Side-chain changes in an antibody Fv modelled against a Spy/CpxP family chaperone

A lone lysine supplies the only positive charge at the site considered here, a largely helical surface of polar residues with a few leucines among them. The target is a Spy/CpxP family protein refolding chaperone from the Bacteroidota/Chlorobiota group, possibly a single domain of it, and the binder is an antibody Fv. Structures and outcomes alike are computed, so a prediction rather than an assay decides how each mutant fares.

Target sequence: MKLHILRWLMPMLFGMVLLGQPLHAQDTDDIIEKLRLTQTQRDQVKKLREAFRKETEPMRAEINRLLEEEKALKKAAKVNTDQLKSVLKLRADKEVELSLALTTFVQNLEALFTPDQLKQWRALKEGK

Starting Fv: VH: EVQLQQSGPELVQPGASVKISCKTSGYTFSNALIHWVKQSHGKSLEWIGGIWVAINDISYKQSFKDKATLTVDKSSSTAYMELNSLTSEDSAVYYCATAHFAYWGQGTLVTVSA VL: DILLTQSPAILSVSPGERVSFSCRASQSVNKGLHWFQQRINGSPRLLIEYATKLASGIPSRFSGSGSGTDFTLTINSVESEDIADYYCQQGEYLPITFGSGTKLEIK

Co-folded model of the target and the binder:
């Protein structure tokens, strides 16, 4: 599987998949381009995306590890339900952390915008 | 109402350091972008740098990179600029500004005595 | 760094006259040019953002025009309270830069 899908998907598709609404990287780039960001703002968006990626990458890795642990526990001849419950709770907690990180990311992104850019950003998001 | 309240005037000796504060109120500090601007007597405005609180991202004009240090204290919604190794050329009014320069502090006069 | 050249350095006009301030950038800043007023002993005050947009609370006698490298601030009927220095500023590219200013005097 080519990594180009992974490159654009990490902040946007993952958040939309949690809500059942995948956001295509091309759509995000199109919306941002319509806002007529200054070069300074574009550089800030890039830095914000990288900070978000660094924060959330270990969260997604832990979620995946816990999913594999769940699969292994369910394959046992006698399922250890206490351990399975613990694994499920840990994964749920990590998914909450990831969702809060996404919420903060969107808030910080919107704070970069001028009032006119913010109005346009919200209108374009709702118009999809 | 948005306010940026700066610390009071400073009279300092050459070679000393000074730390200017900029306390914000009425504005969300946690994701603010705080700019610092120098204005020498009878001269134009000069951008020193900015700090984006959300990710602690700091940009400096190259000429101020070794002169100024920008920091924040989120718990007090206060931004700081420290100027080191002061000379008479650092005597100026210093401003903080935020919200794309829509809001400015009142200015802090720094006088470096000969 | 982008140099902003303001002209003239001093404008001297009578109350009620129309006045224009010029700002020229050393390279295109698109619409990323802003205008500020600074009264004596005051902080800068944002007048016009993004070349043409009147900032909140600014009287309609102020207007801005231009794009790219050439920009104009206009006061269509000067009032005595308009005595101030006027600066242009670009934020399209880092470092942010300001013009040298134009002083408005009222006769």
């Amino acid at each position: 599987m080519k990594l180009h899908i992974l490159r654009w998907l990490m902040p946007m598709l993952f958040g939309m998949v949690l809500l059942g609404q995948p956001l295509h990287a091309q759509d995000t780039d199109d919306i941002i381009e319509k806002l007529r960001l200054t070069q300074t703002q574009r550089d800030q968006v890039k830095k914000l995306r990288e900070a978000f990626r660094k924060e959330t990458e270990p969260m997604r890795a832990e979620i995946n590890r816990l999913l594999e642990e769940e699969k292994a526990l369910k394959k046992a001849a006698k399922v250890n339900t206490d351990q399975l419950k613990s694994v499920l709770k840990l994964r749920a907690d990590k998914e909450v952390e990831l969702s809060l990180a996404l919420t903060t990311f969107v808030q910080n992104l919107e704070a970069l915008f001028t009032p006119d850019q913010l109005k346009q950003w919200r209108a374009l998001k709702e118009g999809k | 109402e948005v306010q940026l309240q700066q610390s009071g005037p400073e009279l300092v000796q050459p070679g000393a350091s000074v730390k200017i504060s900029c306390k914000t109120s009425g504005y969300t500090f946690s994701n603010a972008l705080i700019h610092w601007v120098k204005q020498s007597h009878g001269k134009s405005l000069e951008w020193i740098g900015g700090i984006w609180v959300a990710i602690n991202d700091i940009s400096y004009k190259q000429s101020f990179k070794d002169k100024a240090t920008l920091t924040v204290d989120k718990s007090s919604s206060t931004a700081y600029m420290e100027l080191n190794s002061l000379t008479s050329e650092d005597s100026a009014v210093y401003y903080c500004a935020t919200a794309h320069f829509a809001y400015w502090g009142q200015g802090t006069l720094v006088t470096v005595s000969a | 760094d982008i140099l902003l050249t303001q002209s003239p350095a001093i404008l001297s006009v009578s109350p009620g006259e129309r006045v224009s301030f010029s700002c020229r950038a050393s390279q295109s800043v698109n619409k990323g040019l802003h205008w500020f007023q600074q009264r004596i002993n005051g902080s800068p005050r944002l007048l016009i953002e993004y070349a043409t947009k009147l900032a909140s609370g600014i009287p309609s006698r102020f207007s801005g025009s231009g794009s790219g490298t050439d920009f104009t601030l206009t006061i269509n009927s000067v009032e005595s309270e308009d005595i101030a220095d006027y600066y242009c500023q670009q934020g399209e590219y880092l470092p942010i830069t300001f013009g040298s200013g134009t002083k408005l005097e009222i006769k």

Numbering is sequential along each chain. In the starting model, heavy-chain CDR-H1 and CDR-H2 lie against the target helices that carry Q44, K47, L48, N108, A111 and L112. Light-chain CDR-L3 meets target T38, Q39 and T40, where a loop runs into a helix, while CDR-H3 and CDR-L2 reach target T114 and D116. Each mutant is made from, and compared with, the best design so far, called the template.

1. Changing light-chain Y to T at position 50, in CDR-L2, gives a better predicted binder. The tyrosine packs against target T114, whereas the shorter threonine has no lasting contact with the target, and the salt bridge from light-chain K53 to target D116 also disappears. These losses do not explain the gain, although they suggest that neither contact is essential. The mutant becomes the template.

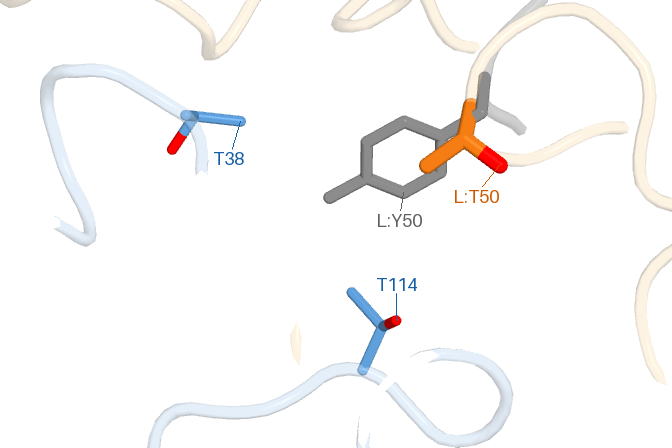
Light-chain Y to T at position 50 beside target T38 and T114, with the old side chain gray, the new one orange and target residues blue. These views use one predicted model apiece and draw its polar contacts as dashes; the discussion ignores those that don't recur across predictions.

2. Heavy-chain N to Y at position 31 (CDR-H1), heavy-chain S to I at position 59 (CDR-H2) and light-chain K to A at position 53 (CDR-L2) are together predicted to be harmful. Heavy-chain N31 rests on target N108 and A111; the tyrosine keeps N108, gives up A111, and packs against and hydrogen-bonds to Q107. Heavy-chain position 59 only grazes target K47 with either side chain, and light-chain A53 loses the lysine's faint contact with target D116. The new hydrogen bond does not rescue the combination, and no single change can be blamed. The template stands.

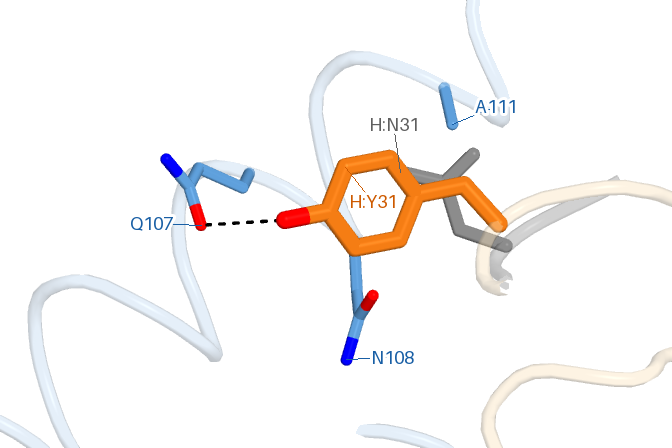
Heavy-chain N to Y at position 31, with target Q107, N108 and A111.

3. Heavy-chain D to Y at position 57, in CDR-H2, is predicted to destabilize the complex severely. The aspartate lies against target K47 and forms a salt bridge with it. With tyrosine the Fv cannot be placed reliably, so there are no new contacts to describe. A likely reason is that the lysine loses its countercharge, perhaps compounded by the bulk of the ring. D57 is retained.

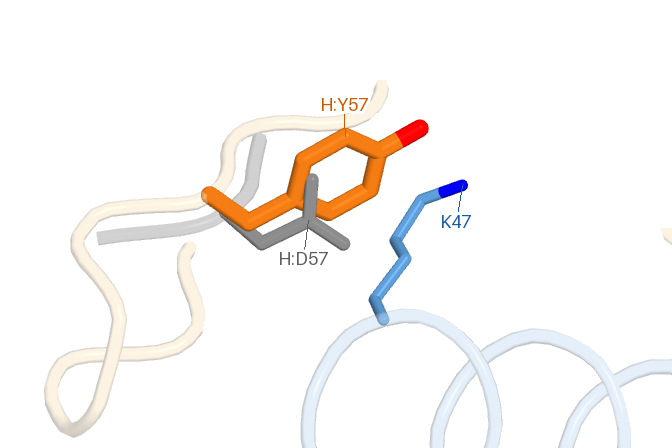
Heavy-chain D to Y at position 57, with target K47.

4. Combining heavy-chain N to S at position 31 with heavy-chain A to T at position 54, in CDR-H2, yields a much poorer predicted binder. In the template both residues touch target N108, and N31 also reaches A111. The mutant has no trustworthy modelled orientation. Serine may be too short to preserve the packing, or the branched threonine may crowd the helix, but the pair does not separate these possibilities. Neither change is kept.

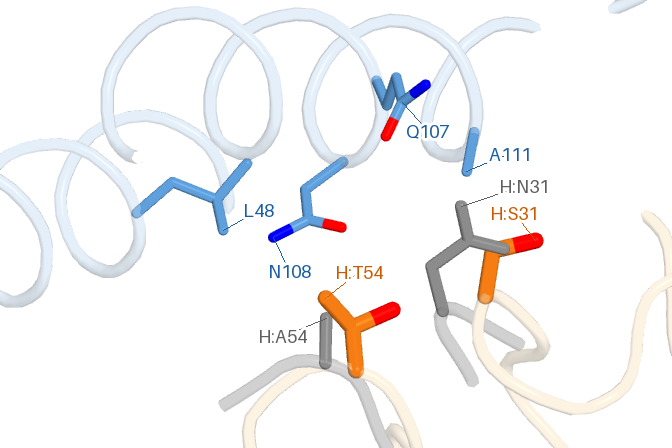
Heavy-chain N to S at position 31 and A to T at position 54, with target L48, Q107, N108 and A111.

5. On its own, heavy-chain A to V at position 54 is predicted to be harmful. Valine packs against target N108 just as alanine does, so its extra methyl groups find no new partner. The contacts show no obvious defect, but a close fit against this polar residue could leave little room for a branched hydrophobic side chain. The template keeps its alanine.

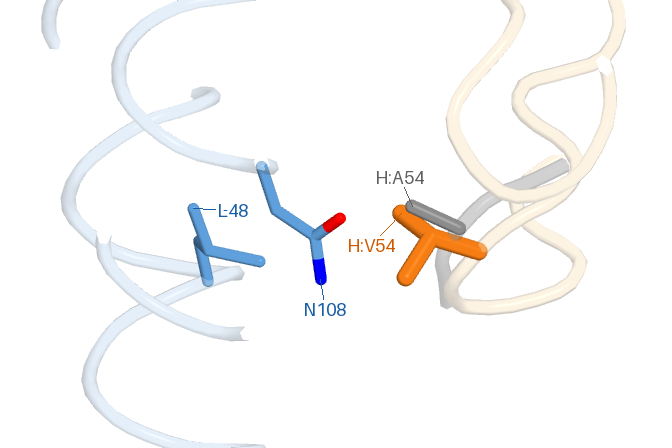
Heavy-chain A to V at position 54, with target L48 and N108.

6. A mutant carrying heavy-chain N to A at position 31 and heavy-chain W to H at position 52, in CDR-H2, is a far poorer predicted binder. The tryptophan covers target Q44, L48 and L112, the main hydrophobic patch of the site, while the asparagine lies on N108 and A111. After the changes the position of the Fv is too uncertain to interpret. Histidine is plausibly too polar for the leucines, though the shortened side chain at position 31 may contribute. Both changes are dropped.

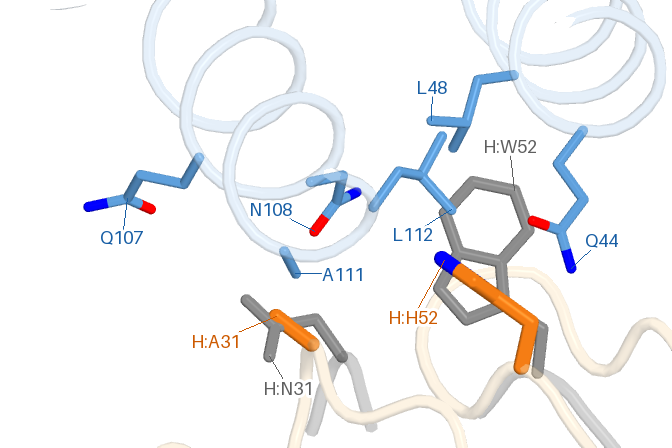
Heavy-chain W to H at position 52 and N to A at position 31, with target Q44, L48, Q107, N108, A111 and L112.

7. Light-chain E to K at position 92, in CDR-L3, is predicted to be very harmful. The glutamate packs against target T38 and hydrogen-bonds to the backbone of Q39, and its own main chain bonds to Q39 and T40. The lysine mutant yields no dependable arrangement of the complex. The start of a helix exposes backbone NH groups and generally disfavors positive charge, which may account for the result. The template is unchanged.

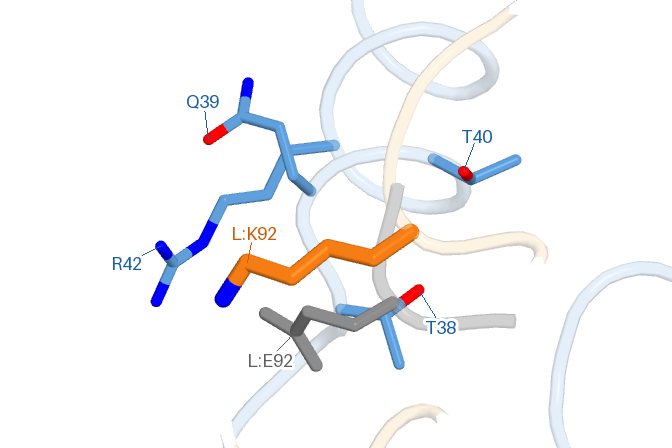
Light-chain E to K at position 92, with target T38, Q39, T40 and R42.

8. With heavy-chain A to H at position 54, the complex is predicted to be strongly destabilized. The alanine's small contact with target N108 gives way to a model in which the Fv has no well-defined placement. Threonine (in a double mutant), valine and histidine have all fared worse than alanine here, consistent with a space that fits little more than a methyl group. A54 stays.

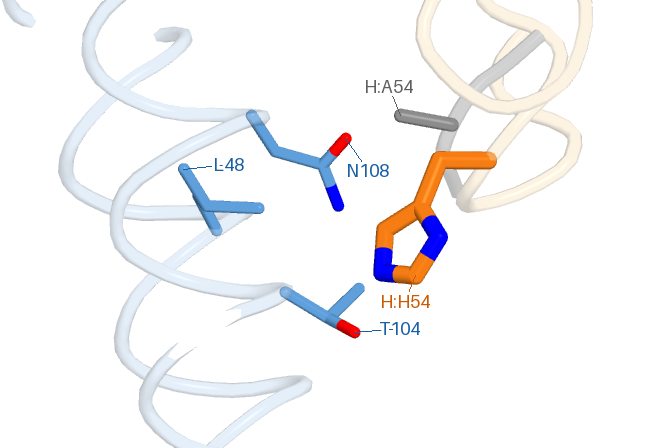
Heavy-chain A to H at position 54, with target L48, T104 and N108.

9. Light-chain E to V at position 92 is predicted to be harmless, leaving the design about level with the template. Valine gives up the side-chain hydrogen bond to the backbone of target Q39, but keeps the packing on T38 and the main-chain bonds to Q39 and T40. Elsewhere, heavy-chain L33 gains contact with target L112. The negative charge thus appears dispensable, and the lysine result more probably reflects the positive charge or long side chain introduced. With no gain, E92 remains.

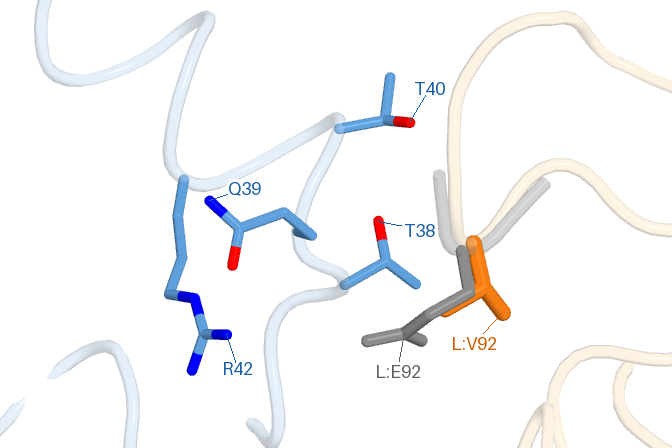
Light-chain E to V at position 92, with target T38, Q39, T40 and R42.

10. Heavy-chain L to I at position 33 (CDR-H1), together with light-chain G to V at position 91 (CDR-L3), is predicted to be helpful. The leucine brushes target Q44, and the isoleucine lightly touches both Q44 and L112. Light-chain V91 preserves the main-chain hydrogen bond that glycine makes to target T40. Valine might stiffen the loop, but such small contact differences neither explain the improvement nor assign it to one change. Both enter the template.

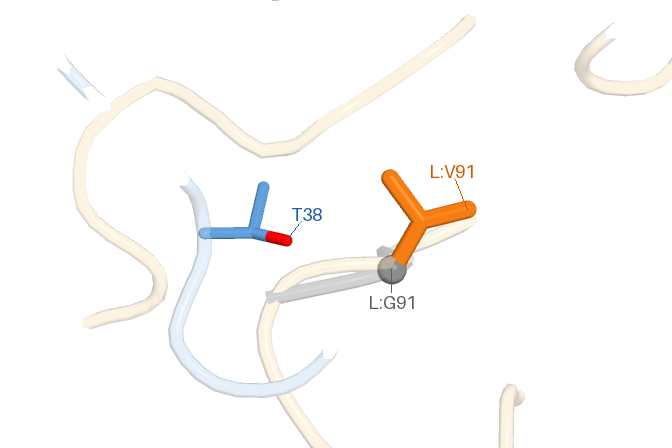
Light-chain G to V at position 91, with target T38.

11. Heavy-chain I to N at position 33 is predicted to stabilize the complex. The isoleucine's marginal contacts with target Q44 and L112 are replaced by a hydrogen bond to Q44. An amide can both donate to and accept from a glutamine, which neither leucine nor isoleucine can do with its side chain. Since this is the only change, the polar pairing is a reasonable explanation, and N33 is carried forward.

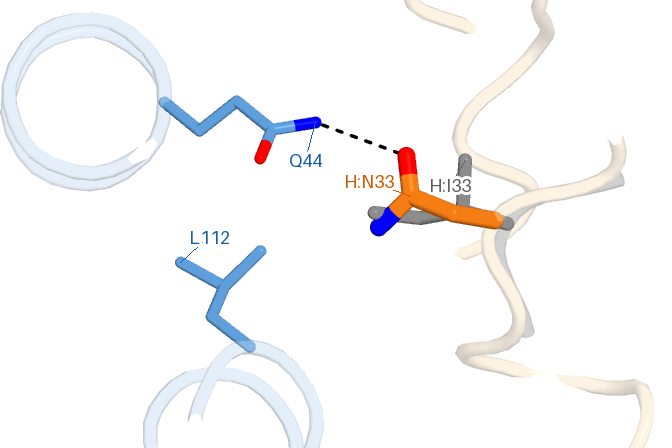
Heavy-chain I to N at position 33, with target Q44 and L112.

12. Heavy-chain W to L at position 52, heavy-chain A to N at position 99 (CDR-H3) and light-chain T to L at position 50 jointly produce a better predicted binder. Heavy-chain L52 keeps the tryptophan's packing on target Q44, L48 and L112 while releasing N108, so the patch does not seem to require an aromatic ring. Light-chain L50 settles against target T114, which the threonine by now only skims. Heavy-chain position 99 has no consistent target contact before or after. The credit cannot be divided, and all three changes pass into the template.

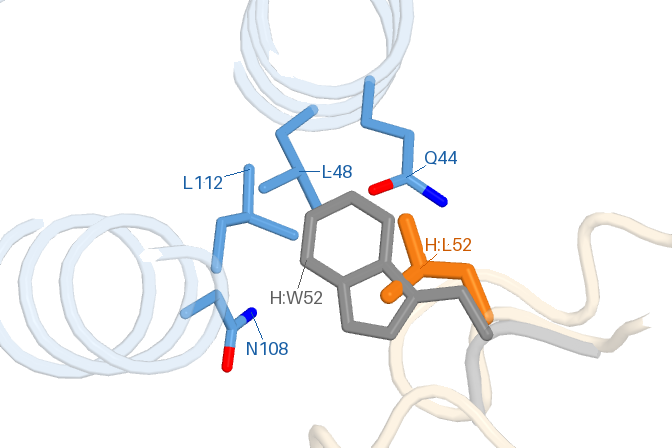
Heavy-chain W to L at position 52, with target Q44, L48, N108 and L112.

13. Light-chain G to L at position 32, in CDR-L1, makes a much poorer predicted binder. The leucine packs against target T38, which glycine scarcely reaches. However, light-chain V91 loses its main-chain hydrogen bond to target T40, and light-chain E92 loses its bonds to the backbones of Q39 and T40. The added bulk probably pushes CDR-L3 off the start of the helix, at a cost that the new packing cannot repay. G32 is retained.

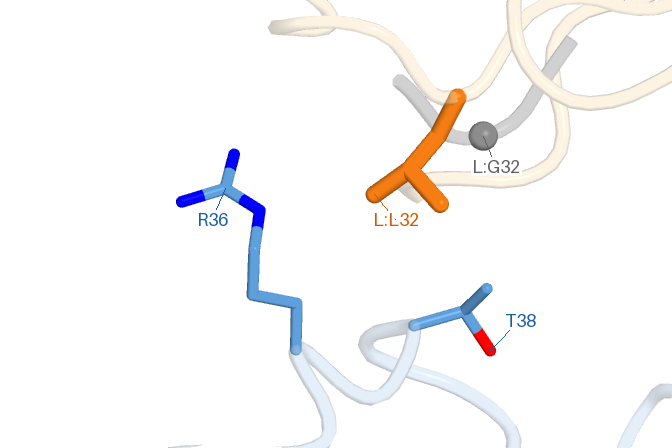
Light-chain G to L at position 32, with target R36 and T38.

14. Heavy-chain D to G at position 57 and light-chain Y to N at position 93, in CDR-L3, are together predicted to destabilize the complex. Glycine abandons both the packing and the salt bridge with target K47. The asparagine makes only glancing contact with target Q39 and T40, where the tyrosine lies firmly on Q39. The hydrogen bond from heavy-chain N33 to target Q44 is also lost. The result agrees with the earlier replacement of D57, though either change could be responsible, and neither is adopted.

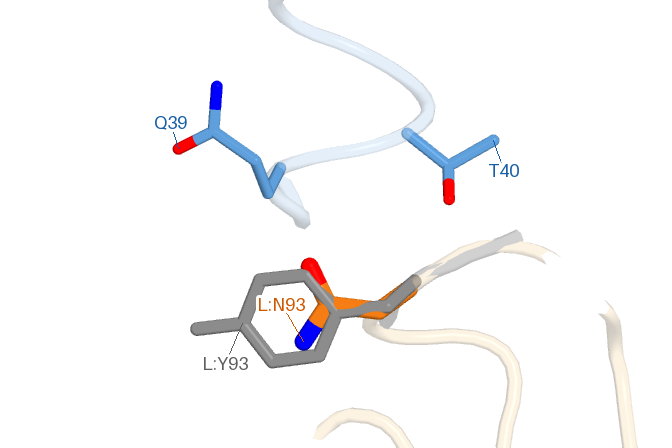
Light-chain Y to N at position 93, with target Q39 and T40.

The best design overall is mutant 12, a far better predicted binder than the starting Fv, with a confidently modelled interface. It differs from the start at heavy-chain N33, L52 and N99 and at light-chain L50 and V91. In its model, heavy-chain N31 hydrogen-bonds to target N108, and the salt bridge between light-chain K53 and target D116 is present again.

Final Fv: VH: EVQLQQSGPELVQPGASVKISCKTSGYTFSNANIHWVKQSHGKSLEWIGGILVAINDISYKQSFKDKATLTVDKSSSTAYMELNSLTSEDSAVYYCATNHFAYWGQGTLVTVSA VL: DILLTQSPAILSVSPGERVSFSCRASQSVNKGLHWFQQRINGSPRLLIELATKLASGIPSRFSGSGSGTDFTLTINSVESEDIADYYCQQVEYLPITFGSGTKLEIK

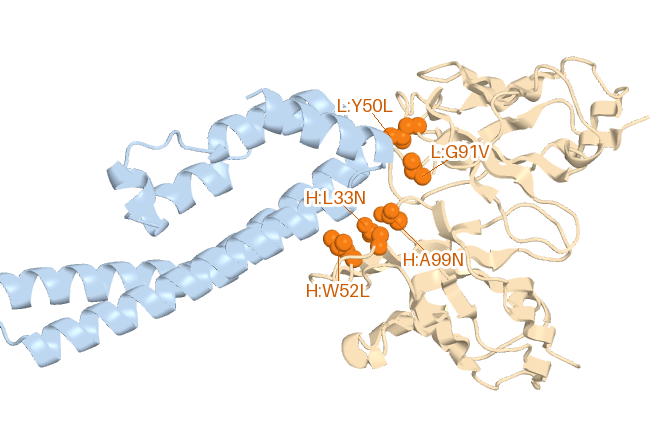
The whole final complex, with the target pale blue, the binder pale orange and side chains that differ from the start as orange spheres.

On the heavy-chain side, the predictions favor an aspartate at position 57 opposite target K47, an asparagine at 33 to pair with target Q44, and hydrophobic cover for target L48 and L112 from position 52, where leucine suffices, with I55 alongside on K47 and L48. Near target N108, they favor alanine at heavy-chain position 54. Asparagine is the safest choice at heavy-chain 31, although it is only ever replaced in combination with other changes.

On the light-chain side, the predictions favor keeping the main chain of positions 91 and 92 hydrogen-bonded to target Q39 and T40, with glutamate or valine at 92, Y93 and L94 packed alongside, and glycine at 32. The edge around target T114 and D116 appears more forgiving, and the best design meets it with heavy-chain H100 and light-chain E49, L50 and K53. The changes to avoid are removing the acid at heavy-chain 57, adding bulk at heavy-chain 54 or light-chain 32, and placing a lysine at light-chain 92.